Mutating a minibinder against a tRNA_anti-like protein

The target is tRNA_anti-like, from a Myxococcales bacterium.

Target sequence: MKSWTGMVALLVLALLACKQKPAVKKAPEMKVSAQTLRADYEANEAAADQKYKGKVLEVSGAITAIESDFSDNPVIRLYTGDLMGASARGLSKAEAAKLAKDQRIIIICTGDGELVGSPQLRDCRMP

Starting binder sequence: VPEAVRKSPRGRILIRDLPQAMARQTAYRETLVQIQKAIEDSGDEGEAARLRERQRAITRLGKAEKALIDDLHQQIQDLEAAS

Here is the predicted structure of the unmutated complex.
């Protein structure tokens, strides 16, 4: 009766196969520009939320401003084709201090819906 | 913005008013971020309902402000094209 030895080996392999990358820093699921984000949200907010909200995105865009929220955390404004812009949140003050207006960047963020014409991005980090 | 637009009387009003409108919109957006966090953190259904009513009111103000910003921006662009 060798079936128990085979079952233990399969269980060990299954446990090793279930050992996945830590969930702390997921690879981006798709690439998108800040302009495309706004265009998709303007066309159909529900469809854009299905496509982007909660997804890890590699976002490209030009910085229009580096702002602070009410808690003094950095908010990076990205050009979207209008004056609303996109809000990118989650960089440290040290990371944001290295950035400048008019700089084109690539940033990895989680989609966070849209507020009044402005796509929101959270948990942003530099690549 | 061309200097001719900046120096014209109509252009000066628009350049004064647009940054103020944008500042109000930033405040509305940040307020909506805070309201959403408060809703998520609420353990009281009555408080959450009041927060959602405020969220709707601020969203209406933000939509009106966006329309104003778009209009002011278009007027600056029209003056620029005419200069």
């Amino acid at each position: 009766m060798k079936s128990w030895t085979g079952m233990v080996a399969l269980l060990v392999l299954a446990l090793l196969a279930c050992k996945q990358k830590p969930a702390v820093k997921k690879a981006p699921e798709m690439k998108v520009s800040a302009q495309t984000l706004r265009a998709d949200y303007e066309a159909n907010e529900a469809a854009a939320d299905q496509k982007y909200k909660g997804k890890v995105l590699e976002v490209s865009g030009a910085i229009t401003a580096i702002e602070s929220d009410f808690s003094d955390n950095p908010v990076i404004r990205l050009y979207t084709g209008d004056l609303m812009g996109a809000s990118a949140r989650g960089l440290s003050k040290a990371e944001a201090a290295k950035l400048a207006k008019d700089q084109r960047i690539i940033i990895i963020c989680t989609g966070d819906g849209e507020l009044v014409g402005s796509p929101q991005l959270r948990d942003c980090r530099m690549p | 913005v061309p200097e001719a637009v900046r120096k014209s009387p109509r252009g000066r009003i628009l350049i004064r008013d647009l940054p103020q409108a944008m500042a109000r919109q930033t405040a509305y957006r940040e307020t909506l971020v805070q309201i959403q966090k408060a809703i998520e953190d609420s353990g009281d259904e009555g408080e959450a309902a009041r927060l959602r009513e405020r969220q709707r009111a601020i969203t209406r103000l933000g939509k009106a402000e966006k329309a104003l910003i778009d209009d002011l921006h278009q007027q600056i662009q029209d003056l620029e094209a005419a200069s």

The structures and binding effects described here, however plausible, are computed predictions and have not been measured.

What does Q25L do to the starting binder, whose Q25, on helix 2, rests against target M84?

Result: The modelled interaction gets weaker. L25 keeps target M84 and adds V116, but binder R29 rearranges and binder K66 leaves M84. These shifts may outweigh the added packing, and the mutation is dropped.

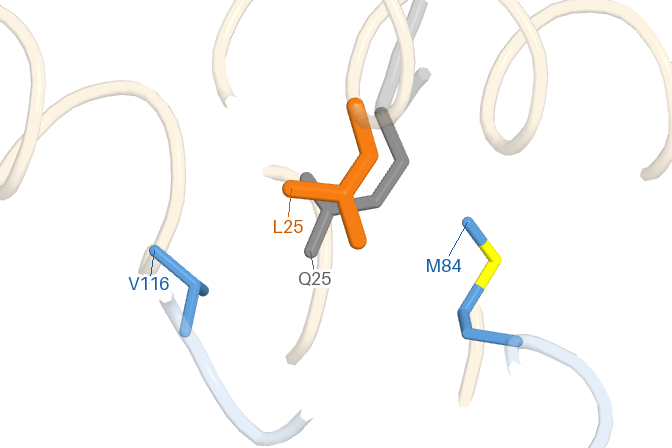
Q25L beside target M84 and V116, with the old side chain gray, the new one orange and target residues blue. In every panel, a dashed line is a polar contact in that particular model; a bond that most other predictions lack is treated as absent in the text.

What about T26S, E30Q and L32F together? On helix 2, T26 grazes target E67, E30 lies against target D69 and F70 and forms a salt bridge with R89, and L32 contacts target L115.

Result: The modelled interaction becomes much weaker. The mutant cannot be reliably placed on the target, so no contacts can show which mutation is responsible.

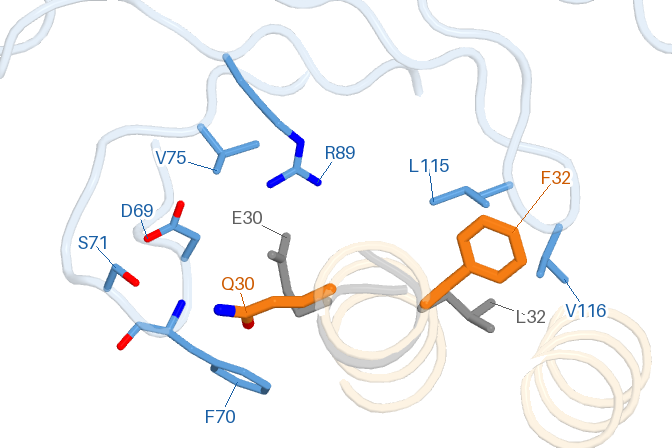
E30Q and L32F laid onto the earlier design's pose, near target D69, F70, R89 and L115.

How does R29I fare? R29, on helix 2, touches target L115, with its positive charge close to target R77 and R89.

Result: The modelled interaction gets stronger, and this mutant becomes the current lead. I29 meets target V116, binder M22 gains target M84, and binder K66 trades M84 for a salt bridge with target D82. Relief of repulsion from the two arginines is a likely reason, along with a compact side chain suited to the nonpolar surface nearby.

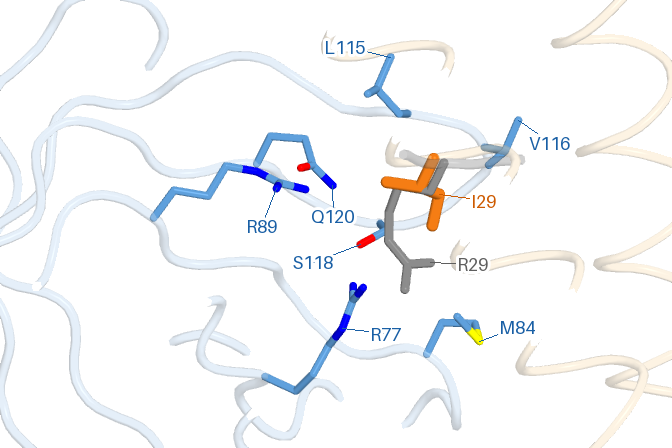
R29I among target R77, R89, L115 and V116.

What follows from Q34D, A48V and G62A? Q34, on helix 2, brushes target F70. On helix 3, A48 has no lasting target contact and G62 just reaches target V116.

Result: The modelled interaction stays about the same, so the current lead stands. A62 settles against target V116, while D34 and V48 remain peripheral. Binder V33 gains target R89, but helix 3 loses contacts with target G117 and M84, perhaps cancelling the gains.

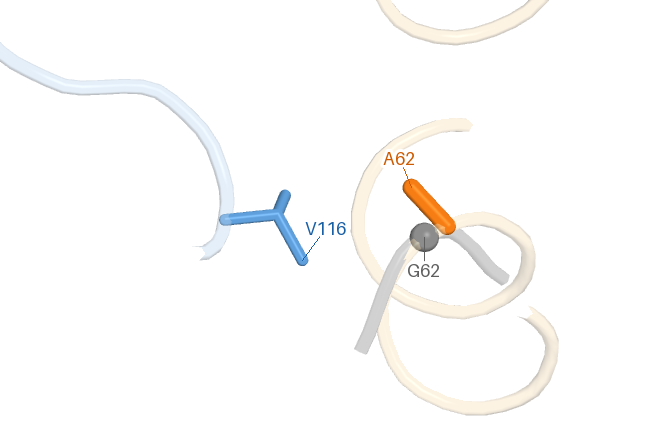
G62A next to target V116.

What happens with E30L? The glutamate pairs with target R89 and lies against target F70 and the similarly charged D69.

Result: There is little change in the modelled interaction, and E30 stays. L30 still contacts target D69 and F70. Losing the salt bridge may be balanced by removing the repulsion between two acids.

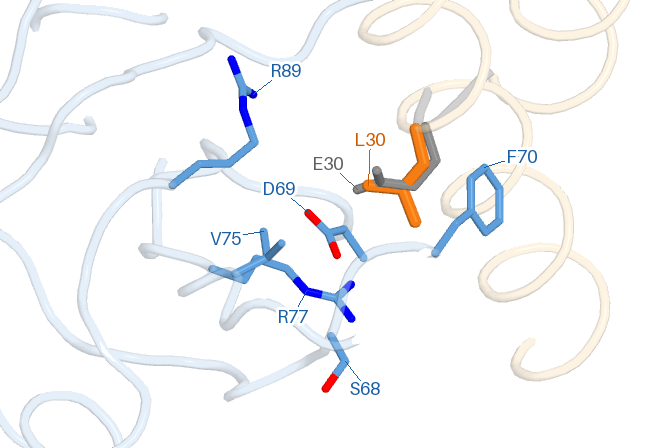
E30L near target D69, F70 and R89.

How do T26S, E30Y and V33H behave together? T26 skims target E67, R77 and M84, and E30 contacts target D69, F70 and R89. V33, further along helix 2, lightly touches target R89, L115 and Q120.

Result: The modelled interaction is essentially unchanged, and none is kept. Hydrogen bonds form from S26 to target R77, from Y30 to target S71, and from H33 to target R89 and Q120. They may only repay the cost of taking these polar groups out of water.

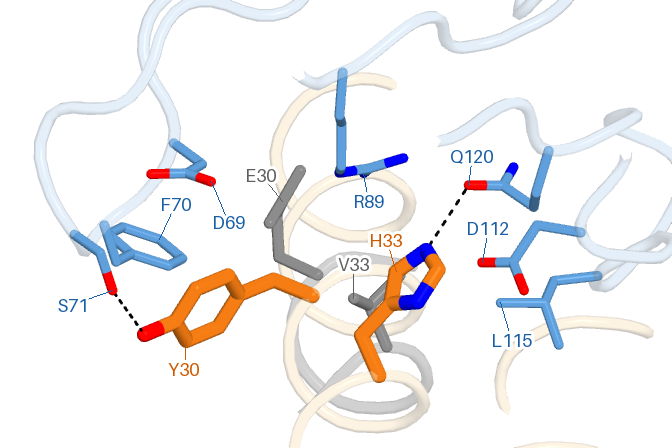
E30Y and V33H with target F70, S71, R89 and Q120.

What does I29Y do, replacing the isoleucine that sits against target V116?

Result: It weakens the modelled interaction, so I29 stays. Y29 reaches target M84, L115 and S118 and hydrogen bonds to the V116 backbone, while binder K66 loses target G117. The contacts alone do not explain the decline, though the large ring may fit less comfortably than isoleucine.

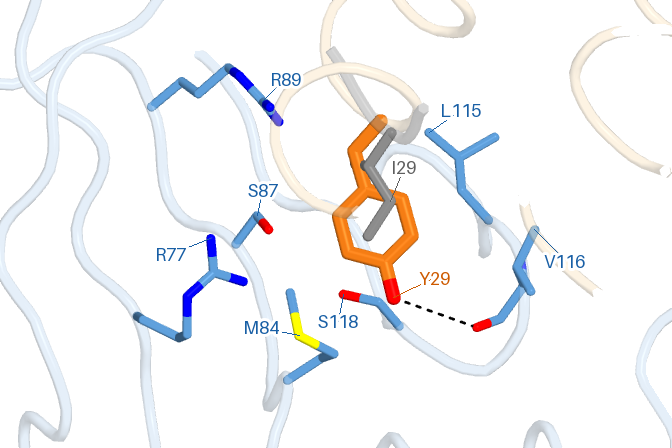
I29Y among target M84, L115, V116 and S118.

And V33E, where the valine makes only glancing contact with target R89, L115 and Q120?

Result: A much weaker modelled interaction follows, and V33 stays. E33 lies near target D112, and binder E30 loses its salt bridge with target R89. Since histidine was tolerated here within a triple mutant, negative charge is a likelier cause than size.

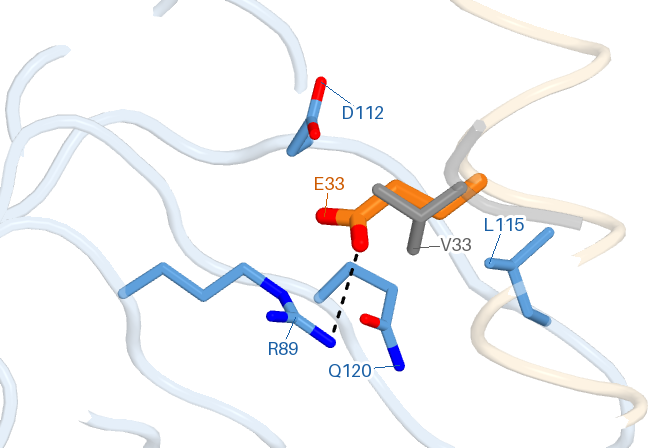
V33E near target R89, D112, L115 and Q120.

What comes of L18M, A27G and K63A? On helix 2, L18 rests on target L83 and A27 brushes target F70. K63, on helix 3, grazes target V116.

Result: The modelled interaction is weaker than the current lead's. M18 keeps target L83 and A63 still grazes V116, but G27 has no steady contact, and the salt bridge from binder K66 to target D82 disappears. That loss, or glycine loosening the helix, could contribute, but the mutations cannot be separated.

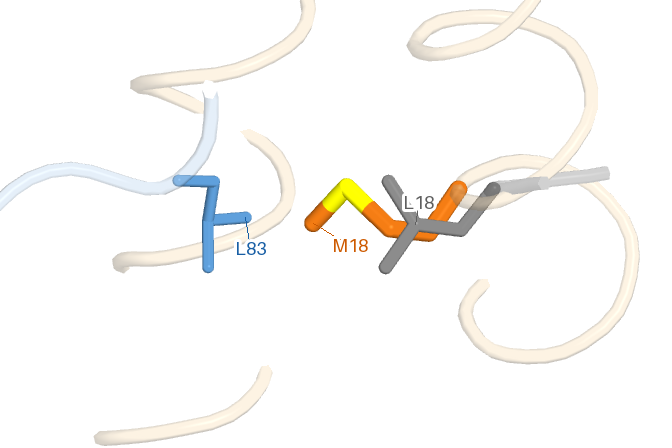
L18M beside target L83.

What if T31D, L32K and K63F are combined? T31, on helix 2, just reaches target F70, L32 lies against target L115, and K63 skims target V116.

Result: The modelled interaction gets far weaker, and no dependable binding arrangement emerges. A charged lysine would plausibly suit target L115 poorly, but either of the other mutations could also be responsible.

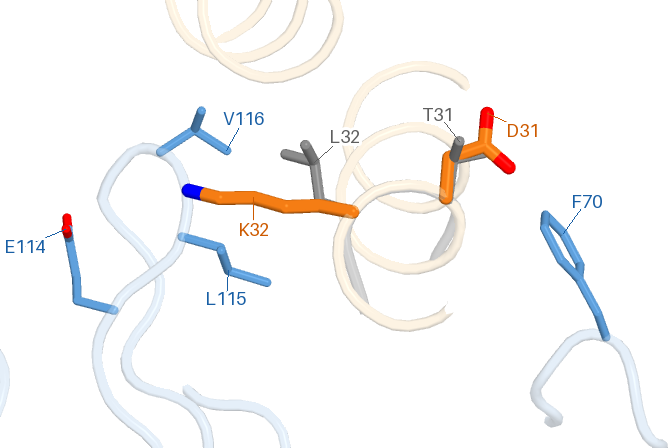
L32K and T31D laid onto the earlier design's pose, near target F70, E114, L115 and V116.

What does G62A do alone, at the glycine lying at the edge of target V116?

Result: The modelled interaction holds about level, and the mutation is set aside. The new methyl group meets target V116, but binder I29 loses that same residue and binder K66 loses target G117. Packing seems to be exchanged with no net gain.

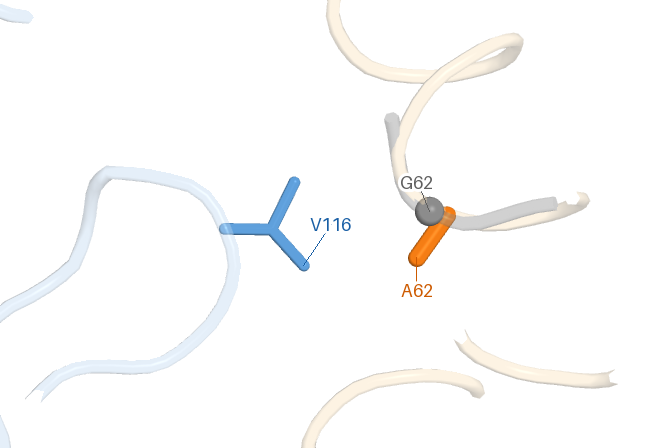
G62A beside target V116.

How does D70I turn out? Binder D70, on helix 3, sits near another acid, target D82.

Result: The modelled interaction weakens, so D70 stays. I70 makes no steady target contact, binder K66 loses its salt bridge with target D82, and binder M22 and Q25 leave target M84. Despite some new contacts elsewhere, these losses may cost more than removing the repulsion saves.

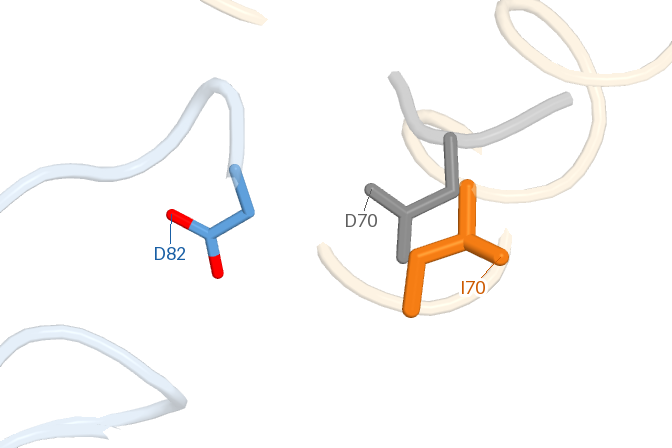
D70I near target D82.

What is the effect of L32M, at the leucine that leans on target L115?

Result: The modelled interaction is much as before, and L32 is retained. M32 touches both target L115 and V116, suggesting that another flexible, nonpolar side chain can do the same job.

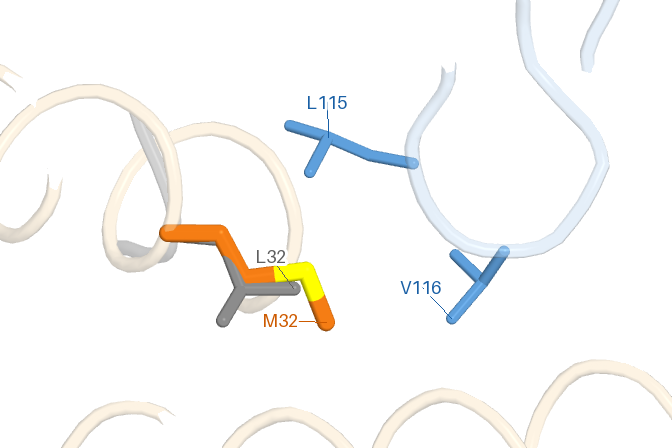
L32M with target L115 and V116.

What about M22Y, E30I and K63I? M22, on helix 2, covers target L83 and M84, E30 contacts target D69, F70 and R89, and K63 brushes target V116.

Result: This mutant's modelled interaction is far weaker. The binder shifts, and although Y22 keeps target L83 and M84, I30 now meets target E67. Binder L18, L32 and K66 lose target L83, L115 and D82, respectively. The displacement probably explains the decline, but cannot be traced to one mutation.

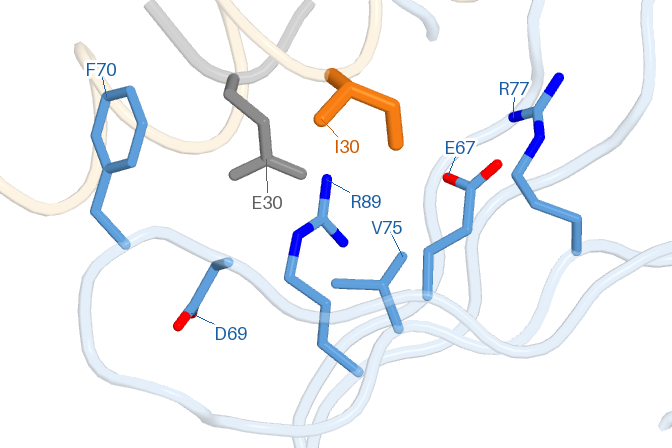
E30I with target E67, D69, F70 and R89.

How do Q25W, T26E and D70Y fare? Q25 rests on target M84, T26 lightly touches target E67, R77 and M84, and D70 lies near target D82.

Result: The modelled interaction hardly moves, leaving the current lead in place. W25 contacts target M84 and S118 and hydrogen bonds to the V116 backbone, and Y70 hydrogen bonds to target D82. These gains may be offset by E26 approaching the acidic target E67 and by binder K66 losing its salt bridge.

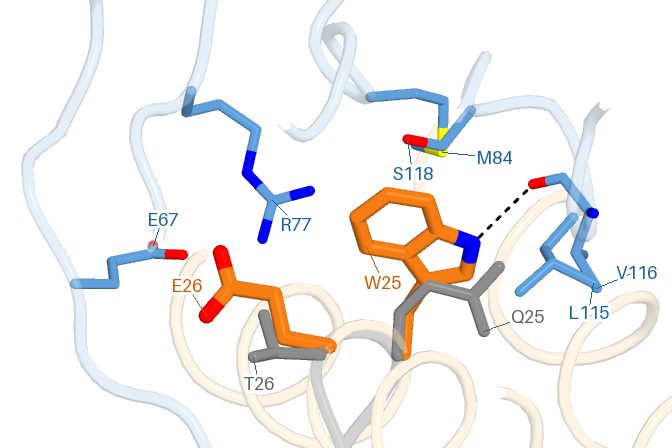
Q25W and T26E near target E67, M84, V116 and S118.

What happens with Q25L, T26R and Y28L? Q25 contacts target M84, T26 skims target E67, R77 and M84, and Y28, also on helix 2, has no lasting target contact.

Result: The modelled interaction gets stronger, and all three mutations join the current lead. L25 lies against target M84 and V116, while L28 makes no steady contact. R26 forms a salt bridge with target E67, rests along R77 and M84, and hydrogen bonds to the M84 backbone, which may outweigh its closeness to the positive charge of R77. Binder I29 moves from target V116 to L115. Q25L alone was unfavorable, but that was with R29 still present, so no single mutation can take the credit.

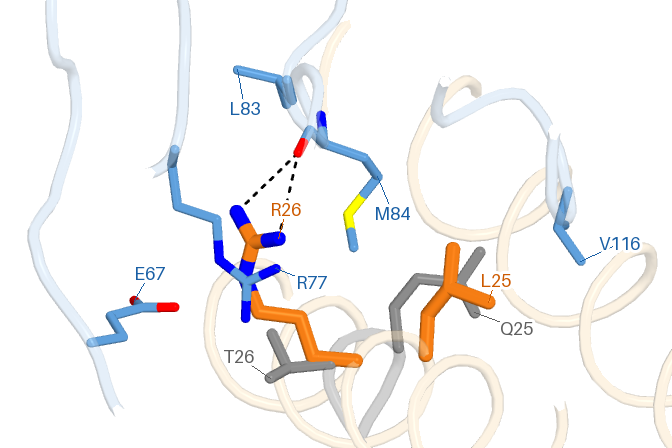
T26R and Q25L among target E67, R77, M84 and V116.

The best design overall carries Q25L, T26R, Y28L and R29I, and its modelled interaction is much stronger than the starting binder's.

Final binder sequence: VPEAVRKSPRGRILIRDLPQAMARLRALIETLVQIQKAIEDSGDEGEAARLRERQRAITRLGKAEKALIDDLHQQIQDLEAAS

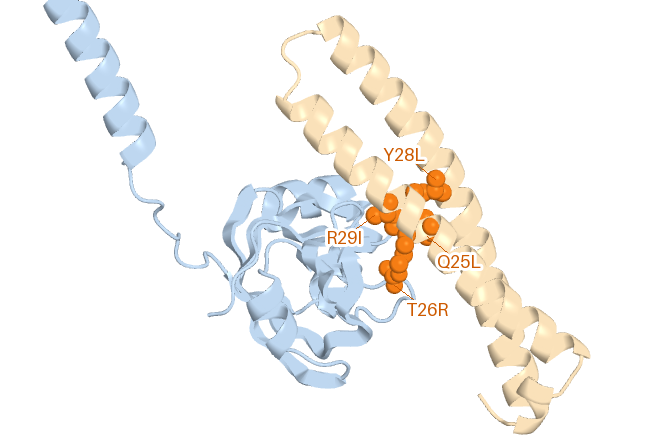
The whole final complex, with the target pale blue, the binder pale orange and side chains that differ from the start as orange spheres.

What does this target want from a binder? The predictions favor nonpolar side chains along helix 2, covering two patches. Binder L18 and M22, helped by H73 on helix 3, cover the patch formed by target L83 and M84. Binder L25 spans target M84 and V116, and binder I29 and L32 meet target L115. Position 29 does better with isoleucine than with arginine or tyrosine, while position 32 accepts leucine or methionine.

Around those patches, the predictions favor positive side chains facing target acids: binder R26 with target E67, and binder K66 with target D82. Binder E30 pairs with target R89, but leucine serves about equally well there, and extra hydrogen bonds do not necessarily improve predicted binding.

The predictions argue against positive charge at binder position 29, near target R77 and R89, and against negative charge at position 33, near target D112. They also disfavor isoleucine in place of binder D70, a reminder that removing a like charge can disturb useful contacts nearby.